# Editing a nanobody against RelE

The target is the bacterial mRNA interferase RelE: MRYEVEFLETALKEWKALDANTREHFRKKLKERCENPRVPSAKLHGAKDRYKIKLRSAGYRLVYEVEDGRLVVLVIAIGRRDRLEVYAKAARR

The starting nanobody, numbered sequentially rather than by an antibody scheme: QVQLQESGGGLVQAGGSLRLSCAASGFTLSNYVTGWYRQAPGKEREFVAAIQDDFIRLYADSVKGRFTISRDNAKNTVYLQMNSLKPEDTAVYYCAAADPTNGDRPFYWGQGTQVTVSS

Computed backbone of the complex, before any changes:
Amino acid sequence: MRYEVEFLETALKEWKALDANTREHFRKKLKERCENPRVPSAKLHGAKDRYKIKLRSAGYRLVYEVEDGRLVVLVIAIGRRDRLEVYAKAARR
Amino acid sequence: QVQLQESGGGLVQAGGSLRLSCAASGFTLSNYVTGWYRQAPGKEREFVAAIQDDFIRLYADSVKGRFTISRDNAKNTVYLQMNSLKPEDTAVYYCAAADPTNGDRPFYWGQGTQVTVSS
């Protein structure tokens, strides 16, 4: 079962602001997650079905939510490695 | 030669639907970020929707939930299904293709198709 990626508008703005190399690294990771979006080691705690992707070399984090009804990996927030910034943004979205 | 050709525009009442098509020749759409922009009179051209690869779909907030982008790689054609149309959707709609390695700035443009939504 293959999921597709969509973005919240705020996340889309963050996506477009990434440099091309960082976007390409996230694209590859998102492609993998679309084949199996629930990765236990990446799961974020809480009521929402959300997961993280970390790009160690680029210092970025991405939070997505899995929507089975539409087969969508919904990107909620993208941010730099500040340990709380991306997760705080995602919680408000 | 490279060409993007839009079709499917027209006049429709508010609440109605239209489906836009954009057929490409001279290049393969699936290698590009392809999609739609629109321009209303007196306004700047704005992003509407795009598809990248077979799995990334991008939408402007103003059209989310109402518009759906899709692509048929065998026909080298991208589509925009436009539902629940509003008068503010009135614009010339342009098909566009952008090289994913050179940012999101479109490199190829179609000639545009008029969409008019009457109240």

All structures and binding effects here come from computation, not from measurement.

## Step 1: D54->E and F55->P

In the nanobody's CDR2 loop, D54 grazes RelE's R2 and E4. Its neighbor F55 rests against RelE's V5, L30 and K31 and shares a backbone hydrogen bond with V5. What happens with glutamate at 54 and proline at 55?

Predicted binding is far weaker, so the starting design remains the parent, the base for further edits. The variant has no reliable pose. Proline lacks both an aromatic ring and a backbone NH, a plausible cost, but the two edits cannot be separated.

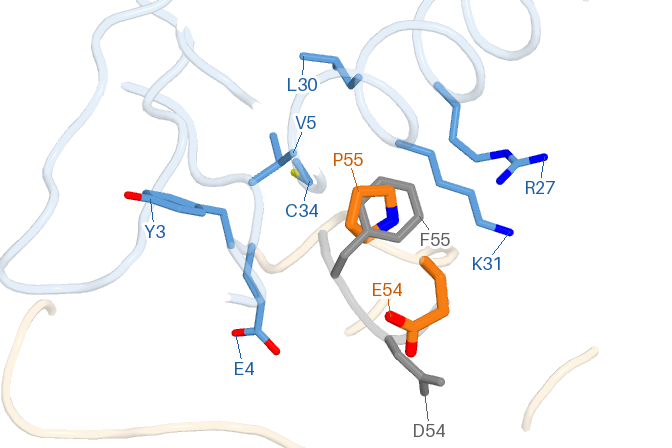
D54->E and F55->P, with old side chains in gray, new ones in orange, and RelE residues including E4, V5, L30 and K31 in blue. Dashes in these pictures mark polar contacts in a single prediction; the discussion ignores those that don't recur across predictions.

## Step 2: D54->M and F55->S

How do methionine and serine fare in place of the lightly engaged D54 and the closely packed F55?

Computed binding goes down sharply, and the parent stays. No dependable placement emerges. Serine is probably too small and polar to cover RelE's V5 and L30, though the methionine may also contribute.

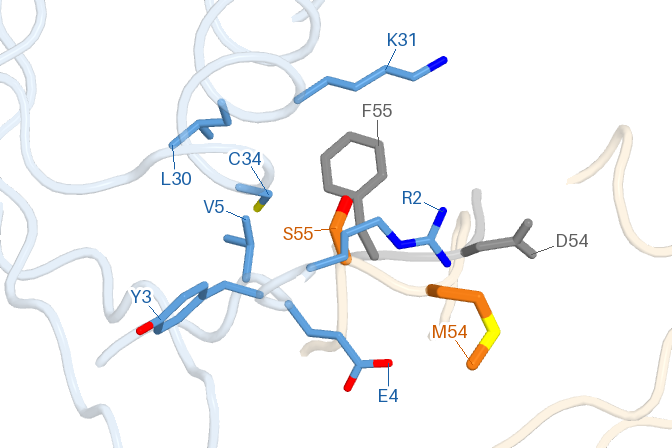
D54->M and F55->S, overlaid on the parent's pose near RelE's E4, V5, L30 and K31.

## Step 3: I56->L

The binder's I56 lies against RelE's V5 and R27. Does switching to its isomer, leucine, matter?

The variant is a poorer predicted binder and is set aside. Its pose is uncertain, but with size and hydrophobicity nearly unchanged, side-chain shape is the likely issue.

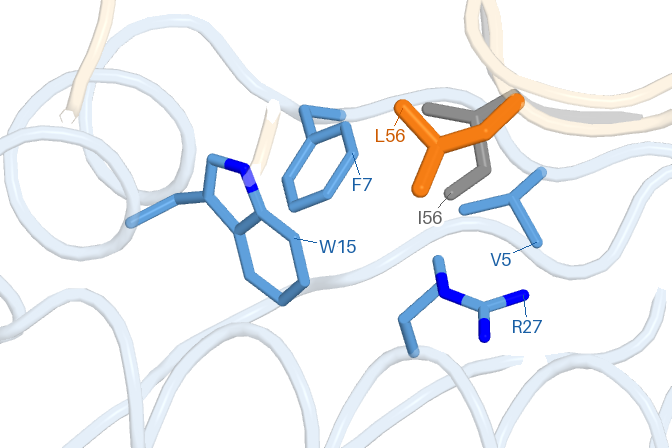
I56->L beside RelE's V5, F7, W15 and R27.

## Step 4: I56->V and Y59->Q

Valine trims a carbon from that same isoleucine, while glutamine replaces the binder's Y59, which skims RelE's E6 and L12. What do the smaller side chains do?

They are predicted to destabilize the complex greatly, and neither is kept. The variant cannot be placed with confidence. Valine may underfill the space, or the tyrosine may help support CDR2.

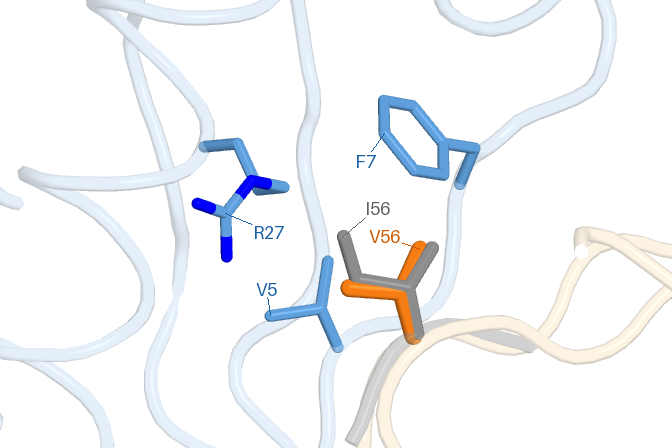
I56->V, overlaid on the parent's pose near RelE's V5, F7 and R27.

## Step 5: R57->F and L58->F

The binder's R57 forms a salt bridge with RelE's E4 and a backbone hydrogen bond with its V5. Next along CDR2, L58 contacts RelE's F7 and L12. What if both become phenylalanine?

Predicted affinity increases greatly, and this variant becomes the parent. F57 keeps the backbone bond and lies against RelE's E4, while F58 adds RelE's W15 to the leucine's contacts. Elsewhere, the binder's F55 reaches RelE's C34, and its D104 meets RelE's K16. Packing along the target's strand may be worth more than a salt bridge, whose charges water also competes for, but this step isolates neither edit.

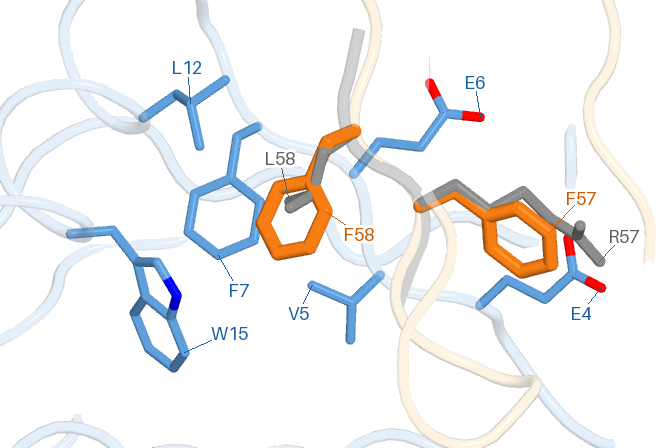
R57->F and L58->F with RelE's E4, V5, F7, L12 and W15.

## Step 6: F58->Y and T101->N

The binder's F58 now sits among RelE's F7, L12 and W15, and T101 in CDR3 just reaches RelE's A20. What comes of tyrosine at 58 and asparagine at 101?

Computed binding hardly moves, so the parent stands. Y58 keeps the packing and hydrogen bonds to RelE's W15, while N101 only brushes RelE's A20 and R23. The binder's I56 gains packing against RelE's F7 and R27, but its F55 loses RelE's C34. These small shifts may cancel.

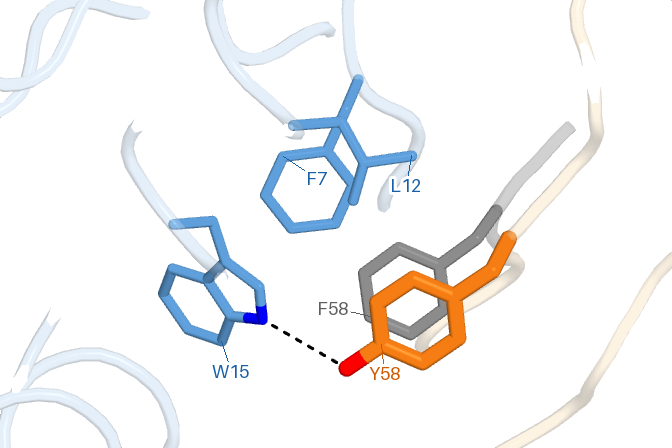
F58->Y among RelE's F7, L12 and W15.

## Step 7: Q52->W and T101->Y

Q52 in CDR2 makes only glancing contact with RelE's R27, as T101 does with RelE's A20. How does the interface respond to large aromatics at both sites?

The result is a much poorer predicted binder, and it is dropped. Yet W52 packs against RelE's W15, R23 and R27, Y101 hydrogen bonds to RelE's E24, and the binder's D53 gains a salt bridge to RelE's K31. The contacts do not explain the loss.

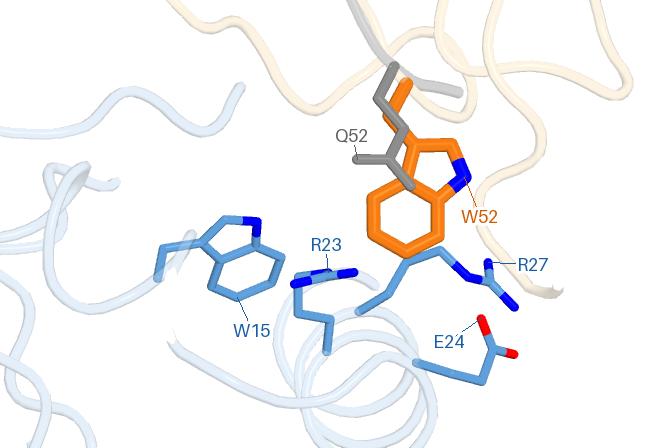
Q52->W near RelE's W15, R23, E24 and R27.

## Step 8: G103->I

G103 in CDR3 has no side chain and scarcely meets RelE's R23. What does isoleucine do here?

Computed binding goes up by a wide margin, and the edit joins the parent. I103 lies against RelE's K16 and R23, while the binder's I56 and T101 settle onto RelE's R27 and A20, respectively. Lysine and arginine have long hydrocarbon stems beneath their charges, which probably give isoleucine a surface to cover. Replacing glycine may also stiffen the loop.

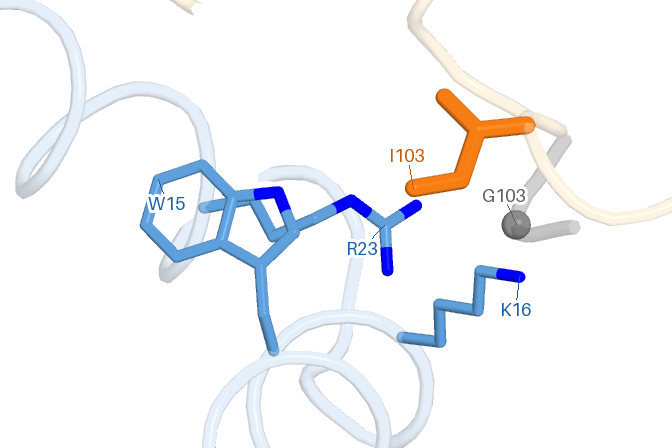
G103->I beside RelE's W15, K16 and R23.

## Step 9: P100->R and T101->L

In CDR3, P100 grazes RelE's R23 and T101 rests on its A20. Do arginine at 100 and leucine at 101 change things?

Predicted affinity is about the same, and the parent is retained. The backbone of R100 hydrogen bonds to RelE's R23, but its positive charge lands near RelE's R27, possibly offsetting that bond. L101 only skims RelE's A20 and R23.

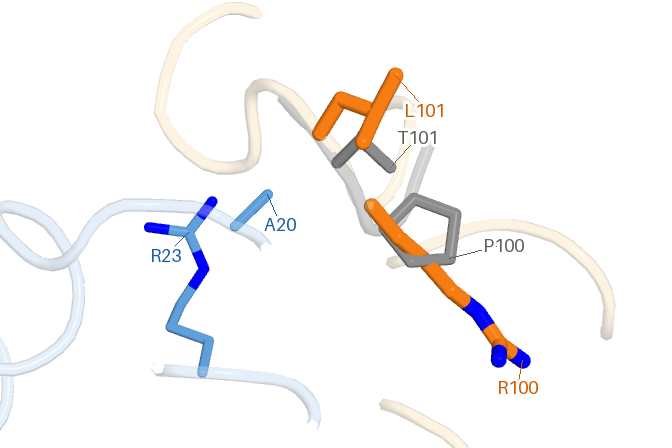
P100->R and T101->L near RelE's A20 and R23.

## Step 10: F55->Y and F58->V

The binder's F55 covers RelE's V5, L30 and K31, and its F58 covers RelE's F7, L12 and W15. What follows from adding a hydroxyl to the first and shrinking the second to valine?

Predicted binding is much weaker, so neither edit goes forward. Y55 keeps its backbone bond and hydrogen bonds to RelE's R27, but no longer packs against V5 or L30. V58 loses RelE's W15. The hydroxyl may draw the ring off its hydrophobic patch, although valine could share the blame.

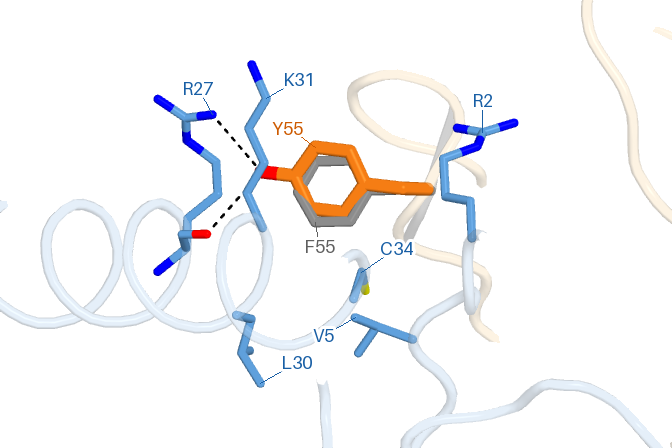
F55->Y with RelE's V5, R27, L30 and K31.

## Step 11: F107->D

F107 in CDR3 has no lasting contact with RelE. Does a negatively charged aspartate register there?

Computed binding is essentially level, and the parent stays. D107 has no stable partner on the target either, which likely explains why such different chemistry matters so little.

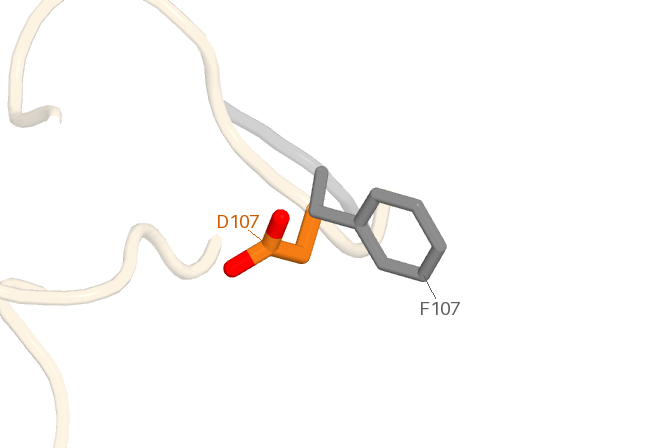
F107->D, with no RelE residue near enough to be drawn.

## Step 12: T101->R and D104->N

The binder's T101 and D104 lean on RelE's A20 and K16, respectively. What happens when arginine and asparagine make CDR3 more positive?

The pair is predicted to stabilize the complex, giving a new parent. R101 keeps the packing and hydrogen bonds to RelE's N21, N104 hydrogen bonds to the backbone of RelE's K16, and the binder's I56 picks up RelE's F7. The new bonds plausibly anchor the loop to this helical surface, though each edit's share is unknown.

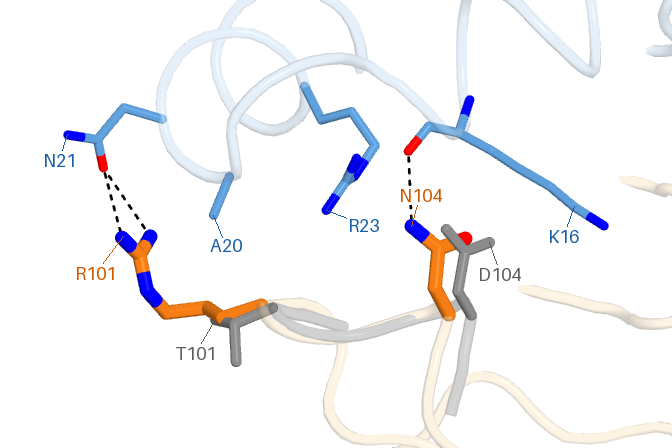
T101->R and D104->N with RelE's K16, A20, N21 and R23.

## Step 13: F57->W and F58->M

The binder's F57 runs along RelE's E4 and V5, while its F58 meets RelE's F7, L12 and W15. How do tryptophan and methionine compare?

There is little change in predicted binding, and the parent carries on. W57 preserves the old contacts and adds a hydrogen bond to RelE's E4. M58 loses RelE's W15, while the binder's F47 gains RelE's K16. Both positions seem to accept other sizable hydrophobic side chains, unless a gain masks a loss.

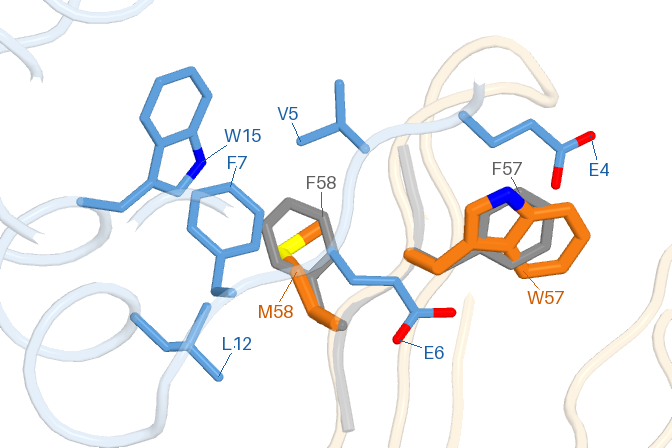
F57->W and F58->M alongside RelE's E4, V5, F7, L12 and W15.

## Step 14: F58->Y

What does tyrosine do on its own at the binder's position 58, where phenylalanine touches RelE's F7, L12 and W15?

Predicted affinity holds roughly steady, so F58 remains. Y58 again keeps the packing and hydrogen bonds to RelE's W15, while the binder's I103 slips off RelE's K16. The new bond may merely repay the cost of taking a hydroxyl out of water.

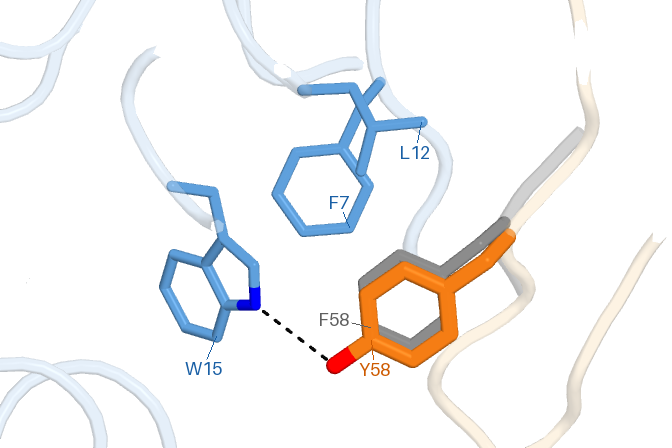
F58->Y facing RelE's F7, L12 and W15.

## Step 15: Q52->Y and N104->T

The binder's Q52 lightly touches RelE's R27, and its N104 bonds to the backbone of RelE's K16. What if they become tyrosine and threonine?

Predicted affinity decreases steeply, and the parent is unchanged. Y52 packs against RelE's R27, but T104 loses the hydrogen bond. The binder's F55 and D61 also gain contacts, with RelE's R27 and E9. The lost bond may matter, and so may bulk at 52: both variants with an aromatic there fare badly, though each carries a second edit.

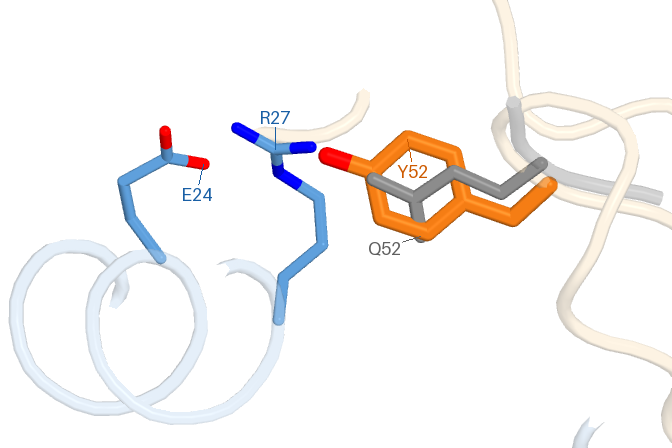
Q52->Y near RelE's E24 and R27.

## Step 16: F58->L

The ring of the binder's F58 spans RelE's F7, L12 and W15. What is the effect of returning to the original leucine?

The variant is about as good a predicted binder as the parent, which is kept. L58 holds RelE's F7 and L12 but loses W15, and the binder's F47 gains RelE's K16. The ring is thus dispensable here, hinting that R57->F drove step 5, although CDR3 has changed since.

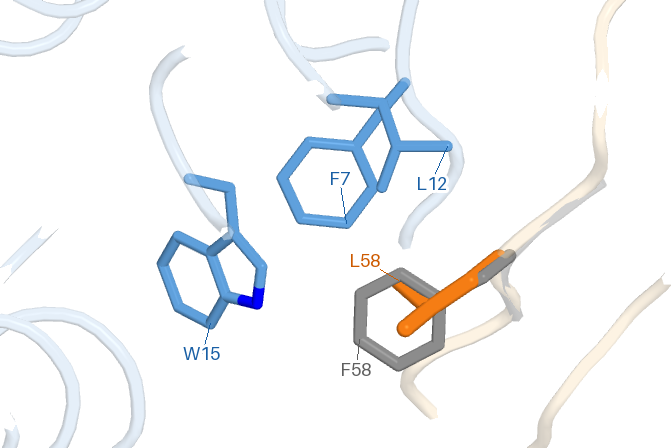
F58->L with RelE's F7, L12 and W15.

## What RelE wants from a binder

The best design of the series is the parent from step 12. It carries R57->F, L58->F, T101->R, G103->I and D104->N, its interface is confidently modelled, and its predicted binding is far stronger than the starting design's.

Its sequence: QVQLQESGGGLVQAGGSLRLSCAASGFTLSNYVTGWYRQAPGKEREFVAAIQDDFIFFYADSVKGRFTISRDNAKNTVYLQMNSLKPEDTAVYYCAAADPRNINRPFYWGQGTQVTVSS

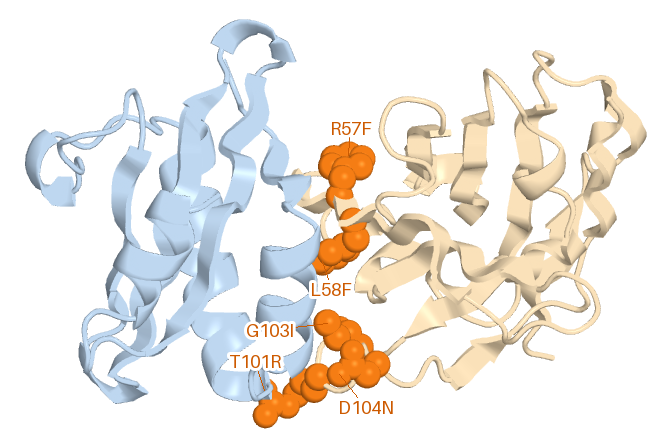
The whole final complex, with RelE in pale blue, the nanobody in pale orange and side chains that differ from the start as orange spheres.

The predictions favor a hydrophobic CDR2 that bonds to the backbone of RelE's V5 through binder positions 55 and 57. Phenylalanine suits 55, against RelE's V5, L30, K31 and C34, and isoleucine suits 56, against RelE's V5, F7 and R27. An aromatic appears preferable at 57. Position 58, over RelE's F7 and L12, accepts phenylalanine, tyrosine, leucine and probably methionine.

In CDR3, the clearest preference is isoleucine over glycine at 103, against RelE's K16 and R23. R101 and N104 are favored as a pair, hydrogen bonding to RelE's N21 and K16 backbone. The binder's D53 also forms a salt bridge with RelE's R27, and its framework residues D61 and K64 meet RelE's E9 and F7, but no step tests these.

The predictions argue against leucine at 56 and, less certainly because the edits are paired, against proline, serine or tyrosine at 55, large aromatics at 52, and I56->V with Y59->Q. Extra contacts alone are a poor guide, since several variants add them while computed binding stays level or falls.